# A minibinder against an Ignatzschineria HEPN domain-containing protein

Target sequence: MAVKSIDFLNFAEDLFKSASREIEYRNVVSRSYYSSLHLINSFVLNAPKKQQNLINYLCDTKEHLNEKVDSKTLRSFGLRLEQQRRNRVKADYYLHRHLSSYEAKNALKEAKICRALLEKEEDKNI

Starting binder, 65 residues: NDEDAVISAAEFARYLSRLRDYARDGGDEAEVKELLYNRASLASPSAGRRGVAAFLEEFGMKPLQ

Co-folded model of the target and the binder:
Amino acid sequence: MAVKSIDFLNFAEDLFKSASREIEYRNVVSRSYYSSLHLINSFVLNAPKKQQNLINYLCDTKEHLNEKVDSKTLRSFGLRLEQQRRNRVKADYYLHRHLSSYEAKNALKEAKICRALLEKEEDKNI
Amino acid sequence: NDEDAVISAAEFARYLSRLRDYARDGGDEAEVKELLYNRASLASPSAGRRGVAAFLEEFGMKPLQ
């Protein structure tokens, strides 16, 4: 495996530390999102391939058969991923909007929360 | 300004419906409020304010400072 989900987050964090231009903050938002996407794909057994379908799956408890993570926690992942995805859409496609360093810092925070949520869930299985 | 919104009114309503169900099923209040405000920031200012106000009133939650 050439890269792992955490490599996207580490890259985003390193970029944020040196960032001074809006394009750098936009990339922090984008890489933070993909860190969360790849993390979630790594443990969801029945993950659909398309990103919107994955979010819908996570949010719809009726579809959560045989998952290792309980349904309420999967819904938390889905709500967070959906929010992060729209933040990434702003960063990547809304060129006329301003995107601040605060927004980039928040994107890093949200990706770290997603990772911490999985760690907490894995601890429950011990 | 509605023309600058990242999410449509329909997208915002759908997300709030999911968030509402999560809150009703025992979702953490601090998490729910964080997600509510983060999502509202992507809607038009008027839709965001209305959606936040209605949600907080429905669940008896205090606004974030």
């Amino acid at each position: 495996m050439a890269v792992k989900s955490i490599d996207f987050l580490n890259f985003a964090e390193d970029l944020f530390k040196s960032a001074s231009r809006e394009i750098e903050y936009r990339n922090v938002v984008s890489r933070s999102y993909y860190s969360s996407l790849h993390l979630i794909n790594s443990f969801v057994l029945n993950a659909p391939k398309k990103q919107q379908n994955l979010i819908n799956y996570l949010c719809d408890t009726k579809e959560h058969l045989n998952e290792k993570v309980d349904s309420k926690t999967l819904r938390s992942f889905g709500l967070r991923l959906e929010q992060q995805r729209r933040n990434r859409v702003k960063a990547d496609y809304y060129l006329h909007r301003h995107l601040s360093s605060y927004e980039a810092k928040n994107a890093l925070k949200e990706a770290k929360i997603c990772r911490a949520l999985l760690e907490k869930e894995e601890d429950k299985n011990i | 300004n509605d023309e600058d919104a990242v999410i449509s009114a329909a997208e915002f309503a759908r997300y709030l419906s999911r968030l509402r169900d999560y809150a009703r099923d025992g979702g953490d209040e601090a998490e729910v409020k964080e997600l509510l405000y983060n999502r509202a920031s992507l809607a038009s200012p008027s839709a965001g304010r209305r959606g936040v106000a209605a949600f907080l009133e429905e669940f008896g939650m205090k606004p974030l400072q």

The site is mostly helical. It centres on the target's K72 to K90 stretch, where L79 lies among charged and polar residues such as R75, R80, E82, Q83 and R86. The binder meets it with its first two helices and its N-terminal loop. All structures and binding effects here are computed, and only experiments could confirm them.

## The helices facing target L79 and R80

In step 1, with Y15V and E34L, the binder may well bind far less avidly than the starting design. Binder Y15 rests against target L79 and E82 and hydrogen-bonds to the L79 backbone, whereas the short valine only grazes E82. L34 removes a like-charge clash with target E110, so the lost tyrosine seems the likelier cause.

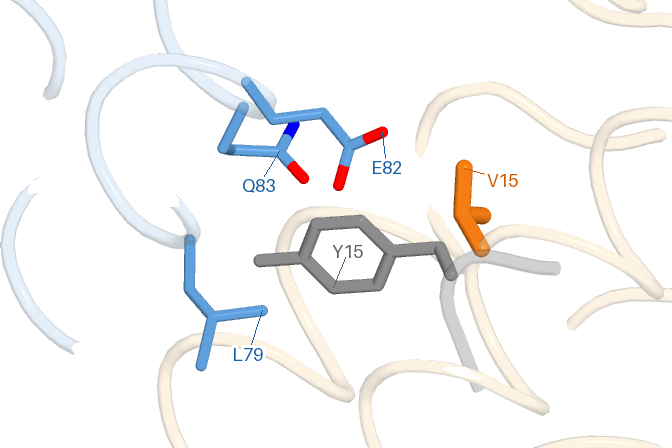
Y15V beside target L79, E82 and Q83, with the old side chain gray, the new one orange and target residues blue. Dashes in these pictures mark polar contacts in a single prediction; the text goes by what most predictions agree on, which may be fewer bonds.

When step 2 puts E31Q and N38Y into the binder, predicted affinity falls sharply. Binder E31 forms a salt bridge with target R80 and a hydrogen bond with S76, and neutral glutamine keeps neither. Y38 reaches target N87 and N106 but gives up the asparagine's hydrogen bond to E110.

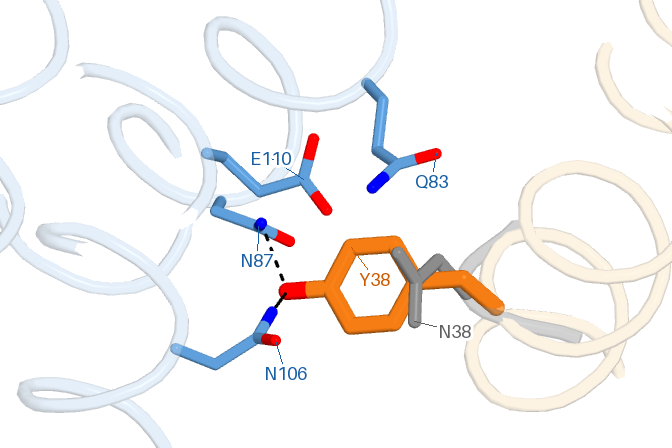
N38Y with target Q83, N87, N106 and E110.

Step 3, E11M with E31V, yields a binder predicted to grip less firmly than the best design so far. M11 still lies against target R86 but cannot pair with its charge, and V31 scarcely reaches S76 or R80. Losing the acids opposite these arginines plausibly explains the drop.

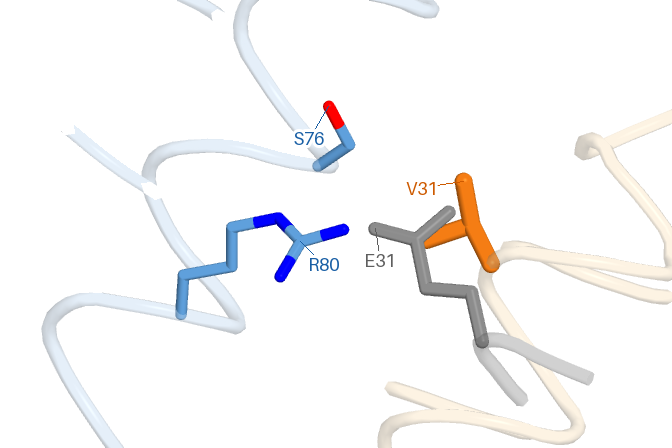
E31V with target S76 and R80.

In step 4, L19Y and E31Q probably leave the binder holding on far less tightly. Originally, binder L19 just brushes target L79 and E31 pairs with R80. The variant has no reliably modelled placement, so its contacts cannot explain the result.

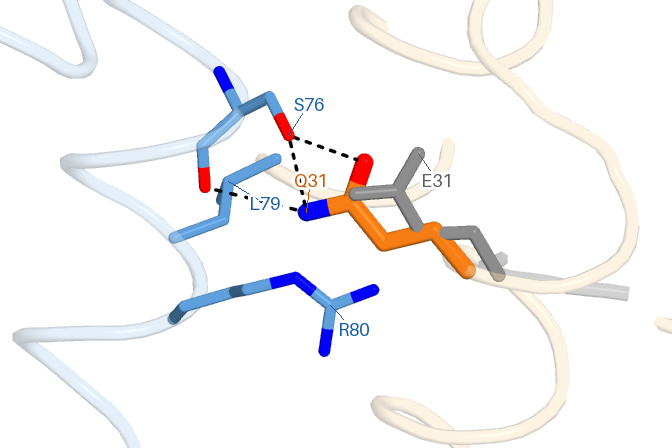
E31Q with target S76, L79 and R80.

The step 5 variant, E31A with L35I, is predicted to bind much less tightly than the best design so far. I35 keeps the leucine's contacts with target L79 and R80, but alanine cannot bond to S76 or R80. Binder Y15 also slips off L79, which either mutation could cause.

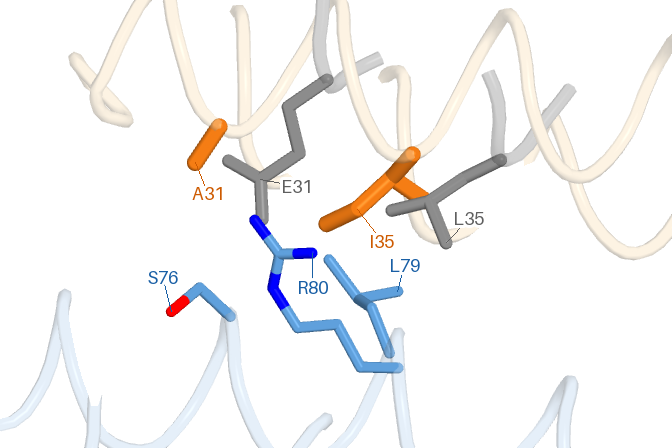
L35I and E31A with target S76, L79 and R80.

In step 6, E11L and R18E are expected to weaken binding greatly. L11 loses the salt bridge to target R86. Binder R18 hydrogen-bonds to target N56, touches C59 and pairs with E82, while E18 only lies against L79. An acid is probably a poor fit so near the target's E82.

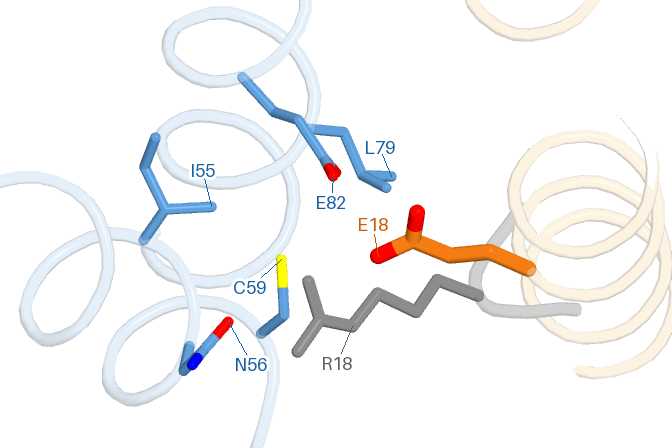
R18E with target I55, N56, C59, L79 and E82.

With A5T and E31Q in step 7, the binder may well bind far less avidly. T5 gains a backbone hydrogen bond to target Y94. Q31 this time keeps the S76 hydrogen bond and still touches R80, but has no salt bridge, which suggests that the charge itself matters.

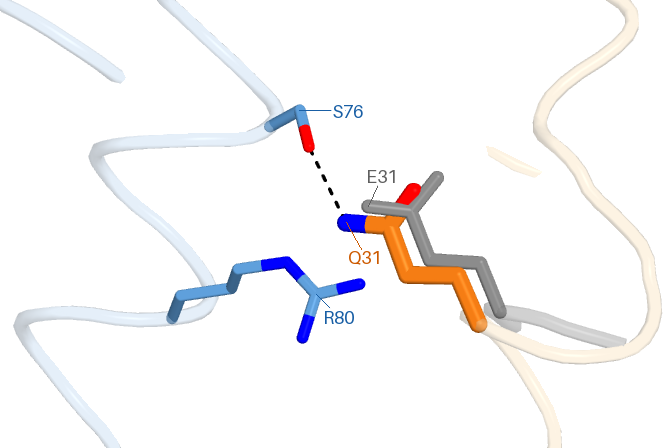
E31Q with target S76 and R80.

## The flanks at target D60 and E110

When step 8 introduces R18W and E34R, predicted affinity rises. W18 trades the arginine's polar links for a broad ring contact with target I55, C59, D60 and L79, plus a hydrogen bond to D60. R34 turns repulsion from target E110 into a salt bridge and hydrogen-bonds to N106, though it sits near the positive K109. Either mutation could be responsible, and both carry forward in the new best design so far.

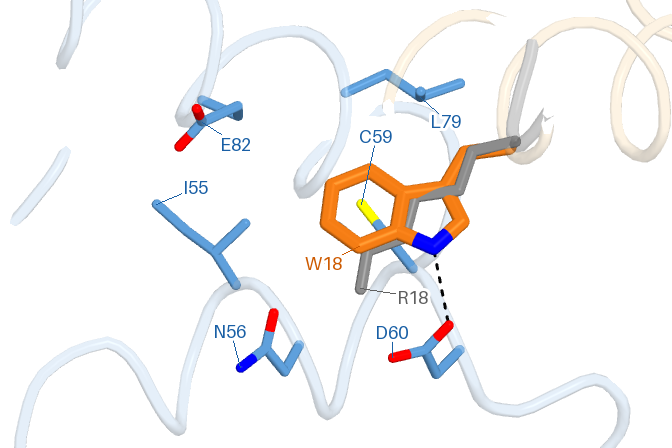
R18W with target I55, N56, C59, D60, L79 and E82.

## The helices along target K72 to N87

Step 9, D25P with E31D, yields a binder predicted to grip far less firmly. In the best design so far, binder D25 pairs with target K62 and R75, and E31 with R80. The variant's position on the target is too uncertain to read contacts from. Proline may distort the first helix, and aspartate may be too short for R80.

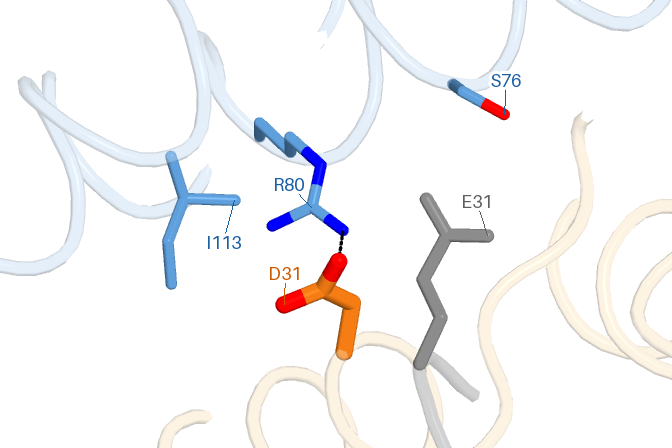
E31D with target S76, R80 and I113.

In step 10, E3A and R39M probably leave the binder binding more tightly. Binder position 3 has no lasting target contact either way. M39 lies along target E82, Q83 and R86 as the arginine did, without its salt bridge or hydrogen bonds. A neutral chain may suit this spot by avoiding a positive charge beside R86, but the binder's loop also gains contacts with target V89, Y94 and R97. Both mutations carry forward, with their shares of the gain unresolved.

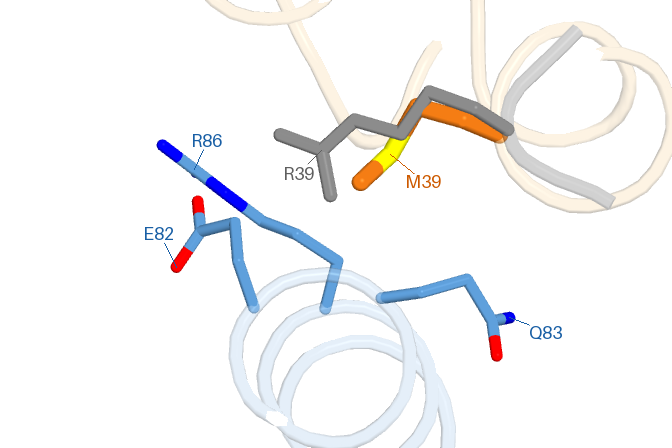
R39M with target E82, Q83 and R86.

The step 11 variant, Y22K with M39Y, is predicted to bind much less tightly than the best design so far. Binder Y22 covers target K72, S76 and L79, while lysine finds no stable partner, perhaps repelled by this basic patch. Y39 keeps only Q83 of the methionine's target contacts. The whole binder shifts, and its Y15 leaves L79.

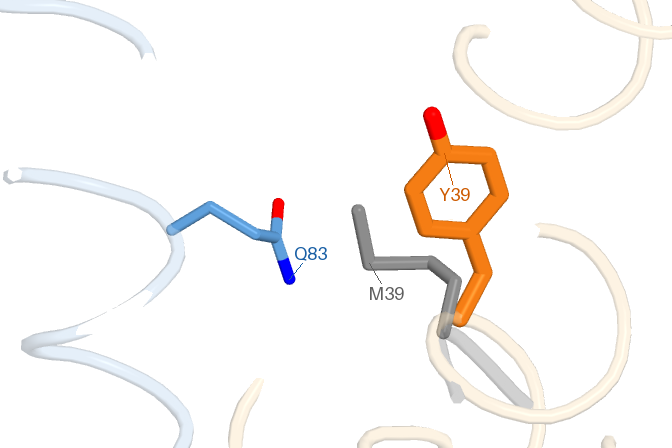
M39Y with target Q83, the old binder laid onto the new pose.

## The rim at target E110, R75 and N87

In step 12, R34L and A53E are expected to leave binding about as it is. L34 gives up the arginine's bonds to target N106 and E110, and binder position 53 stays clear of the target. Those bonds therefore look dispensable, hinting that W18, or simply removing the acid at 34, matters more in step 8. Neither mutation is kept.

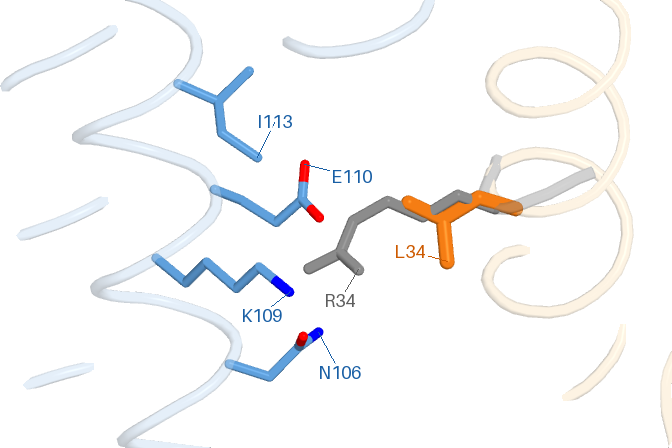
R34L with target N106, K109, E110 and I113.

With D25A and L42N in step 13, the binder may well bind much as before. A25 loses the salt bridges to target K62 and R75, and N42 swaps contact with target R86 for a hydrogen bond to N87. Either these contacts contribute little or the changes offset each other. The best design so far stands.

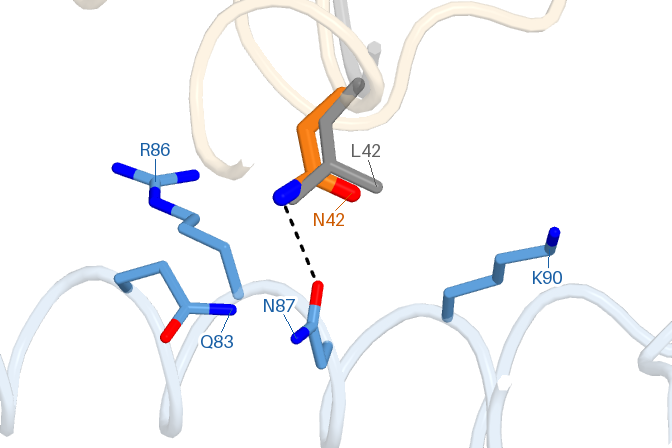
L42N with target Q83, R86, N87 and K90.

## The N-terminal loop and neighbouring helices

When step 14 brings in V6Y and D21R, predicted affinity falls. Binder V6 nestles against target V89, K90 and Y94, whereas the larger tyrosine moves to R97, and the loop's hydrogen bonds rearrange. R21 loses a backbone hydrogen bond to target R75 and puts a like charge beside it. Both changes could hurt.

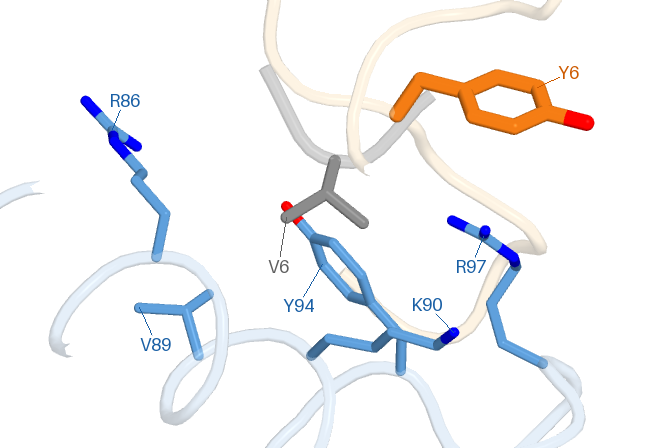
V6Y with target R86, V89, K90, Y94 and R97.

Step 15, I7D with N38H, yields a binder predicted to grip less firmly. Binder I7 leans on target R86, but aspartate makes no lasting contact despite its opposite charge, and the loop loses backbone bonds to Y94 and R97. H38 hydrogen-bonds to target Q83 and N87 instead of E110, which apparently does not compensate.

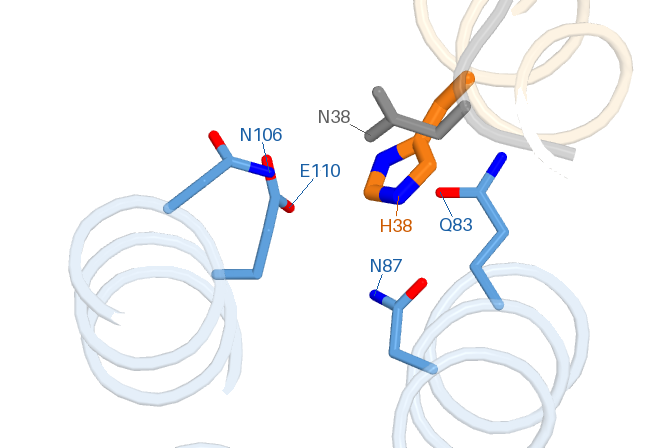
N38H with target Q83, N87, N106 and E110.

In step 16, Y22F and M39W probably leave the binder binding less tightly. Each new side chain touches the same target residues as the old one, so local contacts do not explain the loss. Elsewhere, binder L19 leaves target L79 and V6 leaves V89, perhaps because the bulky tryptophan nudges the binder aside.

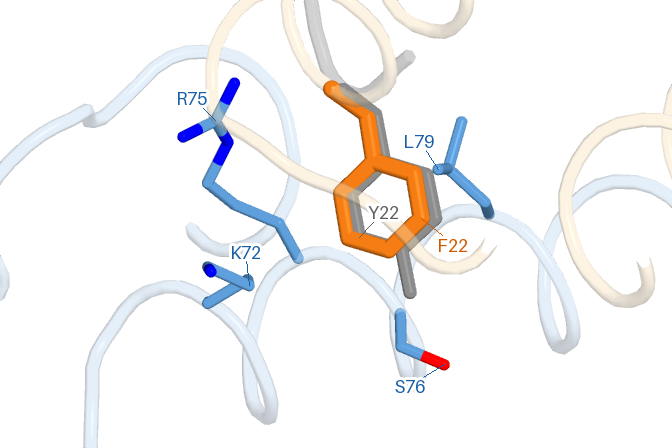
Y22F with target K72, R75, S76 and L79.

## The whole interface

The best design overall comes from step 10. It carries E3A, R18W, E34R and R39M, has a confidently modelled interface, and is predicted to bind far better than the start.

Final sequence: NDADAVISAAEFARYLSWLRDYARDGGDEAEVKRLLYNMASLASPSAGRRGVAAFLEEFGMKPLQ

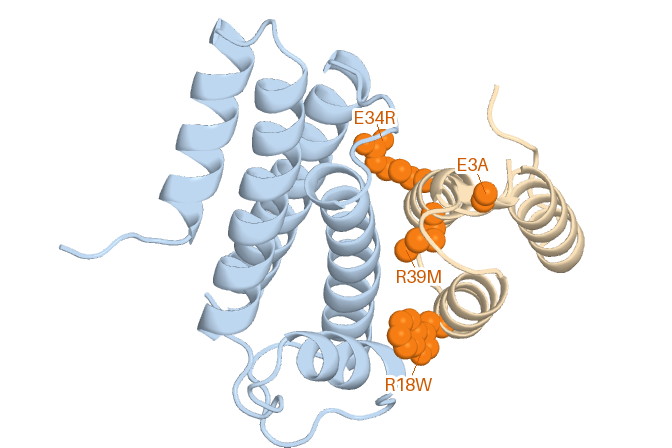
The final complex, with the target pale blue, the binder pale orange and side chains that differ from the start as orange spheres.

Mutations come in pairs throughout, so preferences at single positions are inferences. The predictions favor a binder that surrounds target L79 with Y15, L19, Y22 and L35, and lays W18 against target I55, C59 and D60. They favor glutamate at binder 31 for target R80, since every variant replacing it fares worse, and more tentatively at 11 for target R86. Flexible, neutral methionine suits binder 39, while V6 and I7 help seat the loop and N38 links to target E110. Binder positions 25, 34 and 42 look more tolerant.

The predictions argue against shrinking binder Y15, large rings at 6 or 39, acids at 7 or 18, and proline at 25. They also disfavor positive charges at binder 21 or 22, next to the target's K72 and R75.